Side-chain changes in a minibinder against a VOC domain-containing protein

The target is a VOC domain-containing protein: MFYKSRVMLYAEDVLKISQFFIEQLGAETVETIELPQGDHSIVLRLSKEFELAIFPKAFVQRFSPEVLGPPPSIIFFTKEFEALYEKIETAGEMIENNGLLTFNFSDPEGNYFVIGKAGNL

The starting design is an 82-residue minibinder: NVSNFGPAVEEGRREFERAFRFAREGASSPEIREDWLEFLADAYAELERTARAGPSEATLARAERITSDVVTLVRYFLPPPN

The predicted pose of the binder on its target:
């Protein structure tokens, strides 16, 4: 049915958040969107079927404040679990439940996400 | 291919007509509506400047980008009209 998902993340500093995901999670810039006053949104690909679109909170507050709210809760499953654990500076303690190994991390603005180990790979 | 320049500009004009209507009818407050209309007017002026510059690979790409950006922003952040 669906072949790609794009999730919006709202940030105070779009470049800083984008750089974090690029440098520590290997995200790749696939699009930019020009906004008023020389500002921009950055769309990142994290996997073949998943993108993160990062918009400035200031733009959203001005043009559509109703969509601002808690950041999305996302778990990223990966074959590169151990490498990411070593690379992500904010990686928390590994936890295993029911055969699923996970750790959380935070972005530079304090949003938390989870990395999960691919179980059948 | 610059043979698509005319059609691309016409598509852009249609998409801006829709965007102006969405902003006038769908913005959640008068202040938000005015901000949308100002942004759309500026972006539309850039589309028309691109059209006046005439067909080239650069102006075709710019017309398509302006149009794509406005469609994306309206889709994400404005409700459709009644």

All structures and binding effects described here are model predictions rather than measurements, so experiments might show something different.

Q: How does the mutant F39M+D69Y compare with the starting design, the first baseline?

A: It ranks lower, and the baseline stays. In the starting design, binder Phe39 on helix 2 lies against target Pro36 and Phe63. Binder Asp69 on helix 3 touches target Ile33 and hydrogen-bonds to the backbone of target Glu34, while sitting near the like charge of target Glu31. The mutant cannot be placed reliably on the target, so its contacts are unknown and neither change can be singled out.

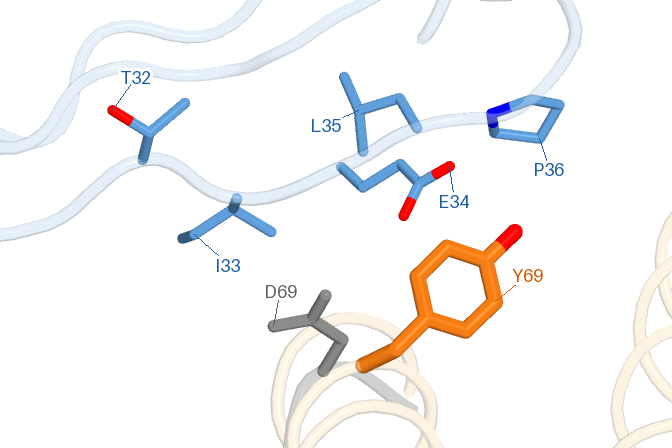
The D69Y site with target Thr32 through Pro36, showing the old side chain in gray, the new one in orange and target residues in blue. Here and below, any dashes link polar atoms that lie close in one sampled model; the text goes by what most predictions agree on, which may be fewer bonds.

Q: What happens with F39R?

A: The mutant is a far poorer predicted binder and is set aside. A flexible, positively charged side chain replaces the ring that rests on target Pro36 and Phe63, and no dependable bound arrangement emerges. These nonpolar neighbors probably offer arginine little compensation for the water it would have to shed.

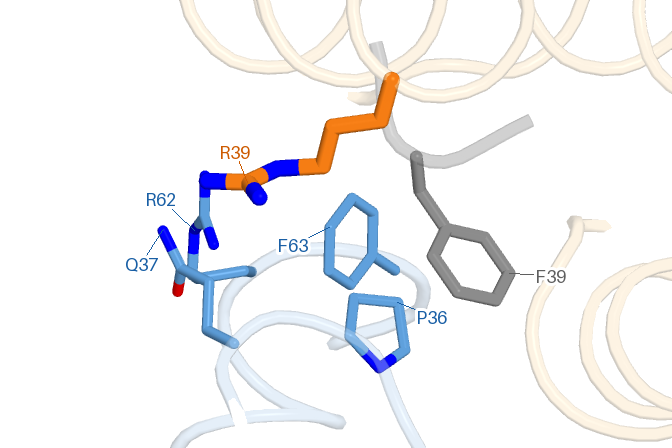
F39R beside target Pro36, Gln37, Arg62 and Phe63.

Q: How does W36L, a turn earlier on helix 2, fare?

A: It is strongly disfavored by the calculation, so tryptophan stays. Binder Trp36 both presses against target Phe63 and hydrogen-bonds to its backbone. Leucine is still hydrophobic, but it is smaller and its side chain has no hydrogen-bond donor. Either difference could matter, although the mutant's position on the target is too uncertain to tell.

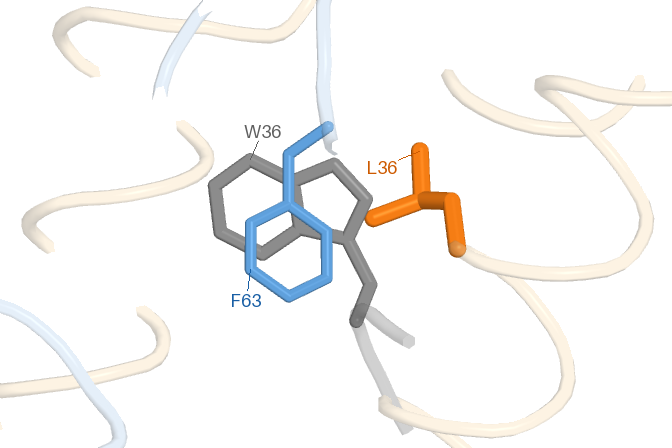
W36L beside target Phe63.

Q: What does a negative charge do at binder position 39, in F39D?

A: This mutant ranks far lower and is dropped. Again the model finds no convincing complex. Aspartate is short and strongly hydrated, an unlikely substitute for a ring lying on target Pro36 and Phe63. Since charges of both signs fare badly, the loss of a broad nonpolar surface is a likelier cause than any particular repulsion.

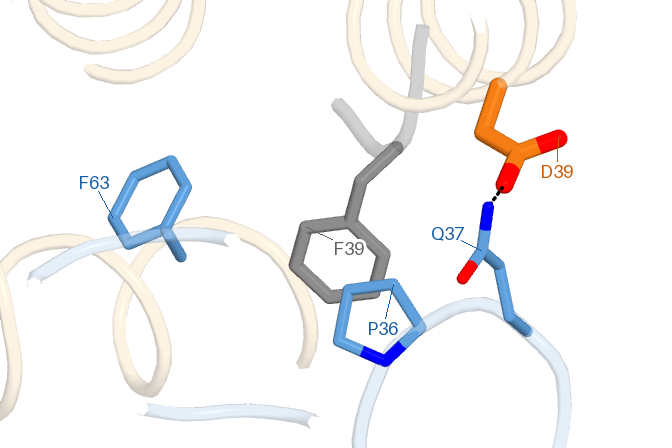
F39D with target Pro36, Gln37 and Phe63.

Q: What is the effect of D35N, also on helix 2?

A: The mutant is a better predicted binder and becomes the baseline. Binder Asp35 touches target Arg62 and Phe63 and forms a salt bridge with that arginine. Asn35 keeps the contact with Phe63 and instead hydrogen-bonds to the backbone of Arg62. A neutral amide may be easier to accommodate beside an aromatic ring, and unlike a carboxylate it can donate hydrogen bonds. A salt bridge is not automatically the preferred contact.

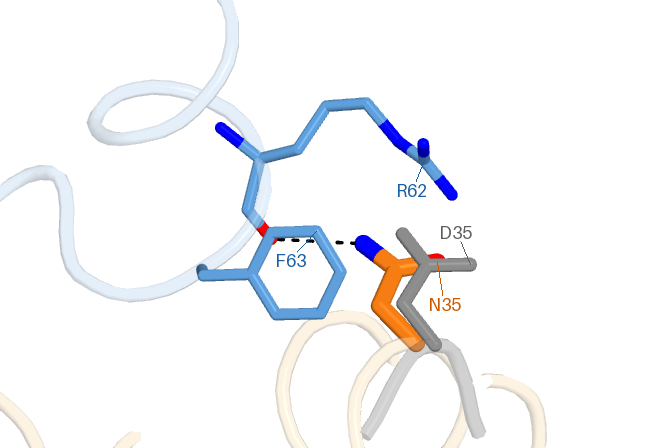
D35N next to target Arg62 and Phe63.

Q: With Asn35 in place, how does R65K+D69S on helix 3 compare?

A: It ranks higher, and both changes join the baseline. Binder Arg65 forms a salt bridge with target Glu34, whereas Lys65 stays against Glu34 and hydrogen-bonds to both the side chain and backbone of target Thr32. Binder Ser69 preserves the hydrogen bond that Asp69 makes to the Glu34 backbone, shifts its packing from target Ile33 to Glu34, and removes a negative charge close to that glutamate. Elsewhere, target Arg62 gains a hydrogen bond from binder Asn35 and a salt bridge with binder Glu38. Reduced repulsion and the new bonds could both help, but the two changes cannot be credited separately.

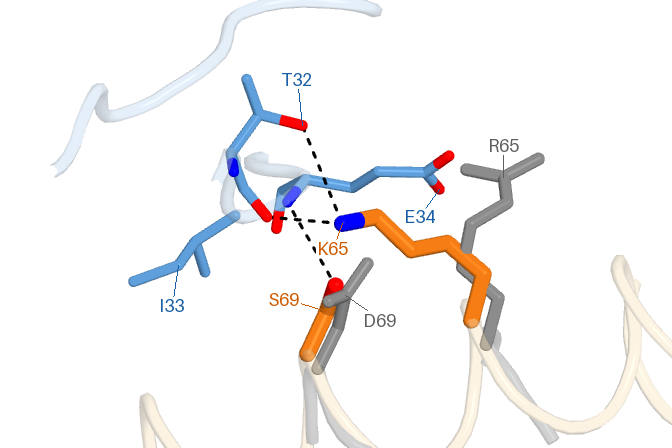
R65K+D69S alongside target Thr32, Ile33 and Glu34.

Q: What follows from I32L+E38P on helix 2?

A: The mutant is expected to be a weaker binder, and neither change is kept. Binder Ile32 reaches target Phe63 and Pro65, while Leu32 reaches only Phe63. Binder Pro38 gives up the glutamate's salt bridge with target Arg62 and makes no lasting contact of its own. Proline also lacks the backbone NH used in helical hydrogen bonding and may disturb the helix. Either change, or both, could be responsible.

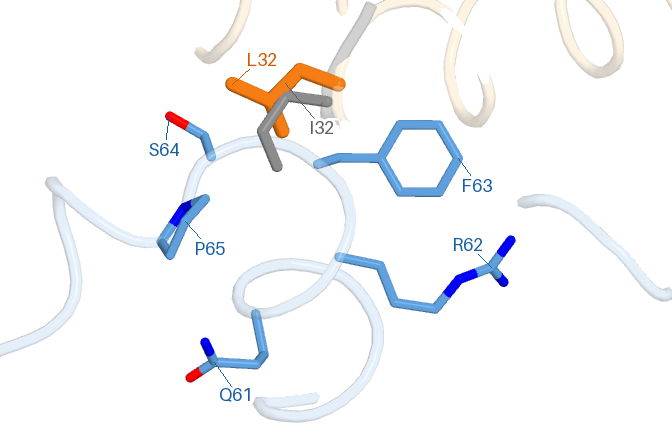
The I32L site with target Gln61 through Pro65.

Q: How does Y76T on helix 3 turn out?

A: It is favored by the calculation and is carried forward into the baseline. Binder Tyr76 hydrogen-bonds to target Arg6 and lies against target Met8 and Phe55. Thr76 retains only the Met8 contact, and the backbone hydrogen bond from binder Phe77 to target Ser64 also disappears. The contacts do not explain the gain, though a smaller side chain may fit more easily against these target strands.

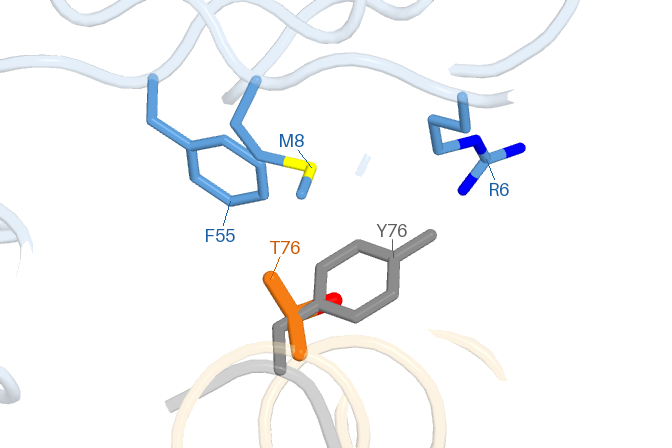
Y76T with target Arg6, Met8 and Phe55.

Q: What about a smaller nonpolar residue at binder position 39, with F39V?

A: The change is predicted to be very damaging, so Phe39 remains. Valine still touches target Pro36 and Phe63. Meanwhile, binder Lys65 loses a hydrogen bond to target Thr32, and binder Thr76 picks up target Phe55. Having the same neighbors need not mean covering them equally well: valine offers much less surface than a phenyl ring, and its branched shape is less suited to a helix.

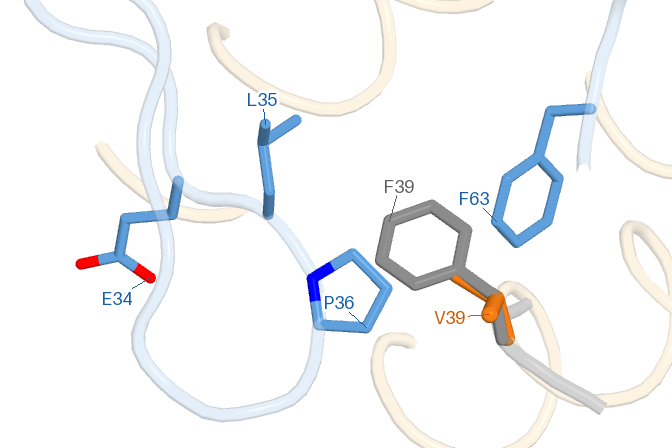
F39V near target Glu34, Leu35, Pro36 and Phe63.

Q: Where does W36Y+F39L rank?

A: It ranks far below the baseline and is discarded. Both original binder residues lean on target Phe63, and both replacements are smaller. The modelled complex is too uncertain to supply new contacts. Thinner packing around Phe63 is a reasonable guess, but this mutant cannot show how much each change contributes.

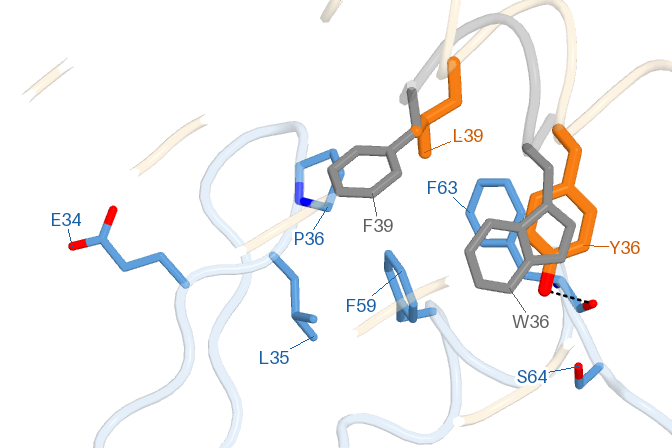
W36Y+F39L with target residues including Pro36, Phe59 and Phe63.

Q: What does F77I do on helix 3?

A: It gives a much poorer predicted binder, and the baseline is unchanged. Binder Phe77 nestles among target Tyr10, Phe55, Phe59, Val60 and Ser64, where strands meet a helical segment. Ile77 no longer reaches Tyr10 or Val60, and binder Ser69 stops packing against target Glu34. New contacts from binder Thr72 to target Glu31 and from binder Thr76 to target Phe55 do not compensate. This aromatic-rich pocket seems to suit the length and flat shape of phenylalanine.

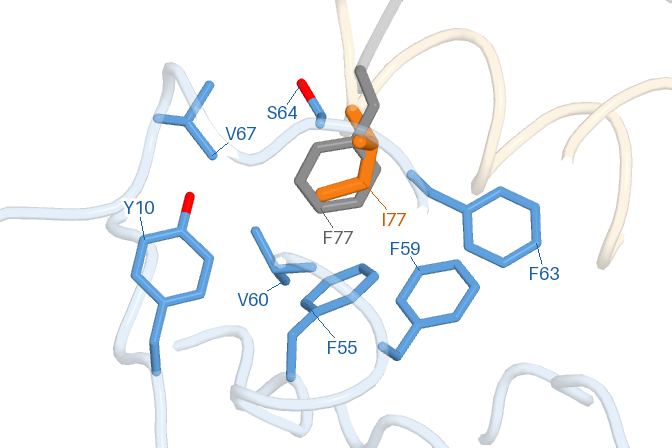
F77I among target residues including Tyr10, Phe55, Phe59 and Val60.

Q: How does the calculation treat S28H+F77W?

A: The pair is heavily disfavored and is not adopted. In a binder loop, His28 keeps the serine's hydrogen bond to target Glu66 and adds packing against it. Binder Trp77 retains every neighbor of Phe77 and also reaches target Val67. Nothing in these contacts accounts for the drop. The larger ring may crowd the pocket, but an effect of His28 cannot be excluded.

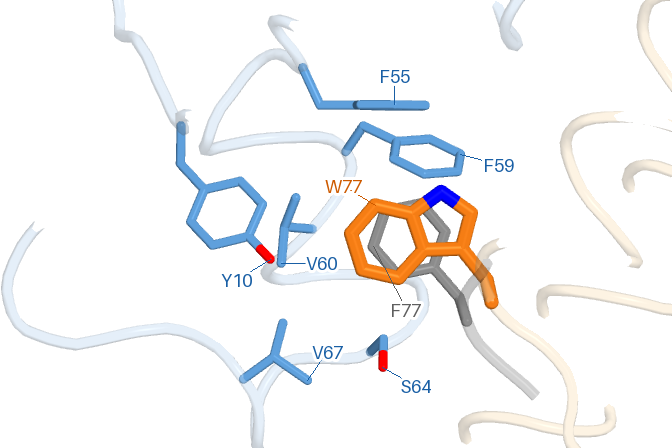
The F77W site with target Tyr10, Phe55, Phe59, Val60, Ser64 and Val67.

Q: What is the outcome of L73Q on helix 3?

A: A much weaker binder is expected, so leucine is retained. Binder Leu73 sits against target Ile33, Leu35, Phe55 and Phe59, of which Gln73 keeps only Leu35. Binder Lys65 also loses its contacts with target Thr32 and Glu34, although binder Phe77 regains its backbone hydrogen bond to target Ser64. A polar amide probably fits this hydrophobic patch poorly, with effects that spread along the helix.

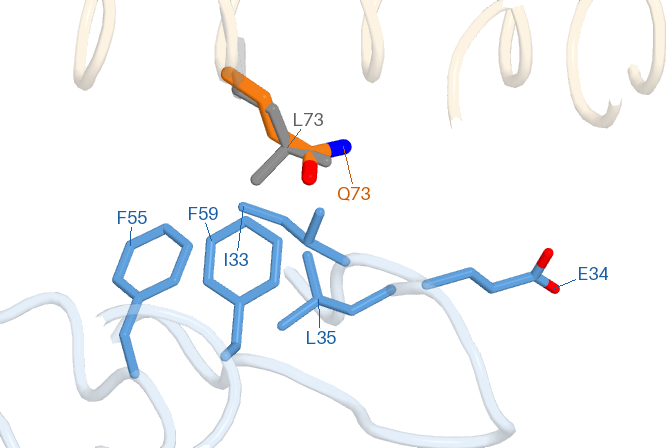
L73Q with target Ile33, Glu34, Leu35, Phe55 and Phe59.

Q: How does the neighboring change T72M fare?

A: It ranks lower and is left out. Binder Thr72 and Met72 both touch target Ile33, so the longer side chain finds no new partner. Farther away, binder Ser28 loses its hydrogen bond to target Glu66. That could reflect a small shift of the whole binder, but the local contacts give no clear reason.

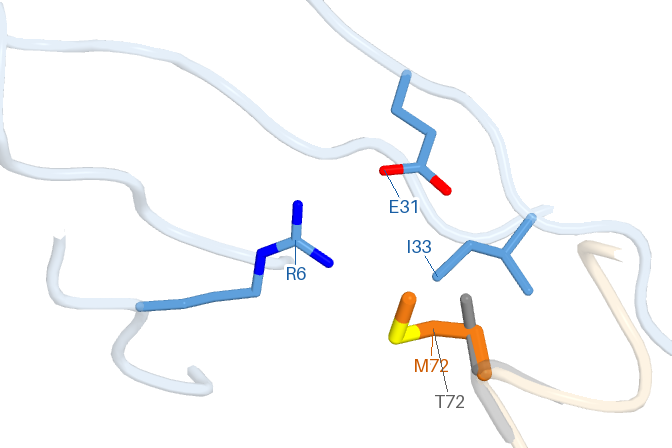
T72M near target Arg6, Glu31 and Ile33.

Q: What does S28R do in the binder loop?

A: It is predicted to be tolerated, ranking about level with the baseline, which keeps Ser28. Arginine replaces the serine's hydrogen bond to target Glu66 with a salt bridge and some packing. The added attraction may be offset by the cost of restraining a long side chain and partly removing water from the charges.

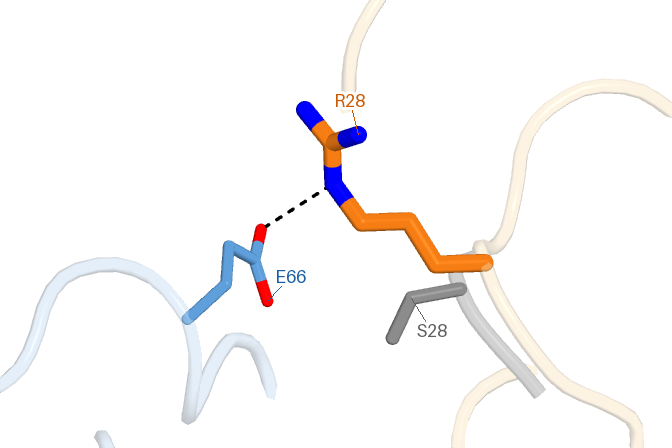
S28R beside target Glu66.

Q: How does an aromatic ring at binder position 73 compare, in L73F?

A: The mutant ranks far lower, and Leu73 stays. Phe73 keeps the leucine's contacts with target Ile33 and Leu35 but loses target Phe55 and Phe59. Binder Arg62 loses its salt bridge with target Glu34, and binder Lys65 loses its packing there and a hydrogen bond to target Thr32. The backbone bond from binder Phe77 to target Ser64 returns. Taken with L73Q, this suggests that the site needs leucine's shape as well as its nonpolar character.

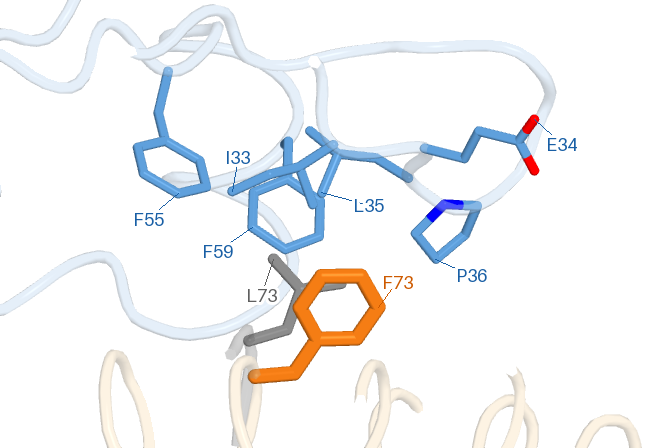
L73F with target Ile33 through Pro36, Phe55 and Phe59.

Q: What does W36Y do on its own?

A: It is predicted to be highly damaging and is not kept. Binder Tyr36 still touches target Phe63 but lacks the tryptophan's hydrogen bond to its backbone. Binder Leu73 also comes away from target Ile33, Leu35 and Phe55, while binder Thr76 gains Phe55. Together with W36L, this suggests that tryptophan's broad ring and well-placed NH help seat the whole binder.

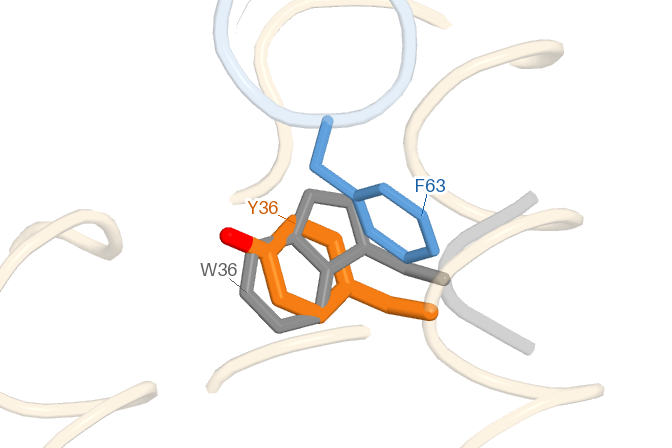
W36Y beside target Phe63.

The best design in the series is D35N+R65K+D69S+Y76T, a far better predicted binder than the starting design, with a confidently modelled interface. Its sequence is: NVSNFGPAVEEGRREFERAFRFAREGASSPEIRENWLEFLADAYAELERTARAGPSEATLARAEKITSSVVTLVRTFLPPPN

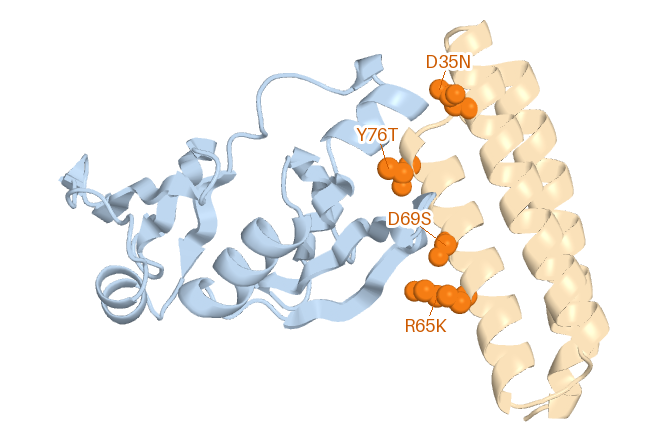
The whole final complex, with the target in pale blue, the binder in pale orange and the side chains that differ from the start as orange spheres.

Against this target, the predictions favor a closely fitted nonpolar core spread over two binder helices. On helix 2, Trp36 and Phe39 cover target Phe63, supported by Ile32, with the tryptophan bonding to the target backbone and the phenylalanine reaching target Pro36. On helix 3, Leu73 spans target Ile33, Leu35, Phe55 and Phe59, and Phe77 extends to target Tyr10 and Val60.

Around that core, the preferred binder residues are polar: neutral Asn35 at the backbone of target Arg62, Lys65 together with Ser69 along target Thr32 to Glu34, and a compact Thr76 against target Met8. Either serine or arginine at binder position 28 suits target Glu66.

The predictions argue against charged or small residues at binder position 39, leucine or tyrosine at 36, glutamine or phenylalanine at 73, isoleucine at 77 and methionine at 72. Proline at 38 and tryptophan at 77 are also suspect, though each appears only alongside another change. Overall, the calculations appear to reward the fit of each side chain more than extra contacts or salt bridges.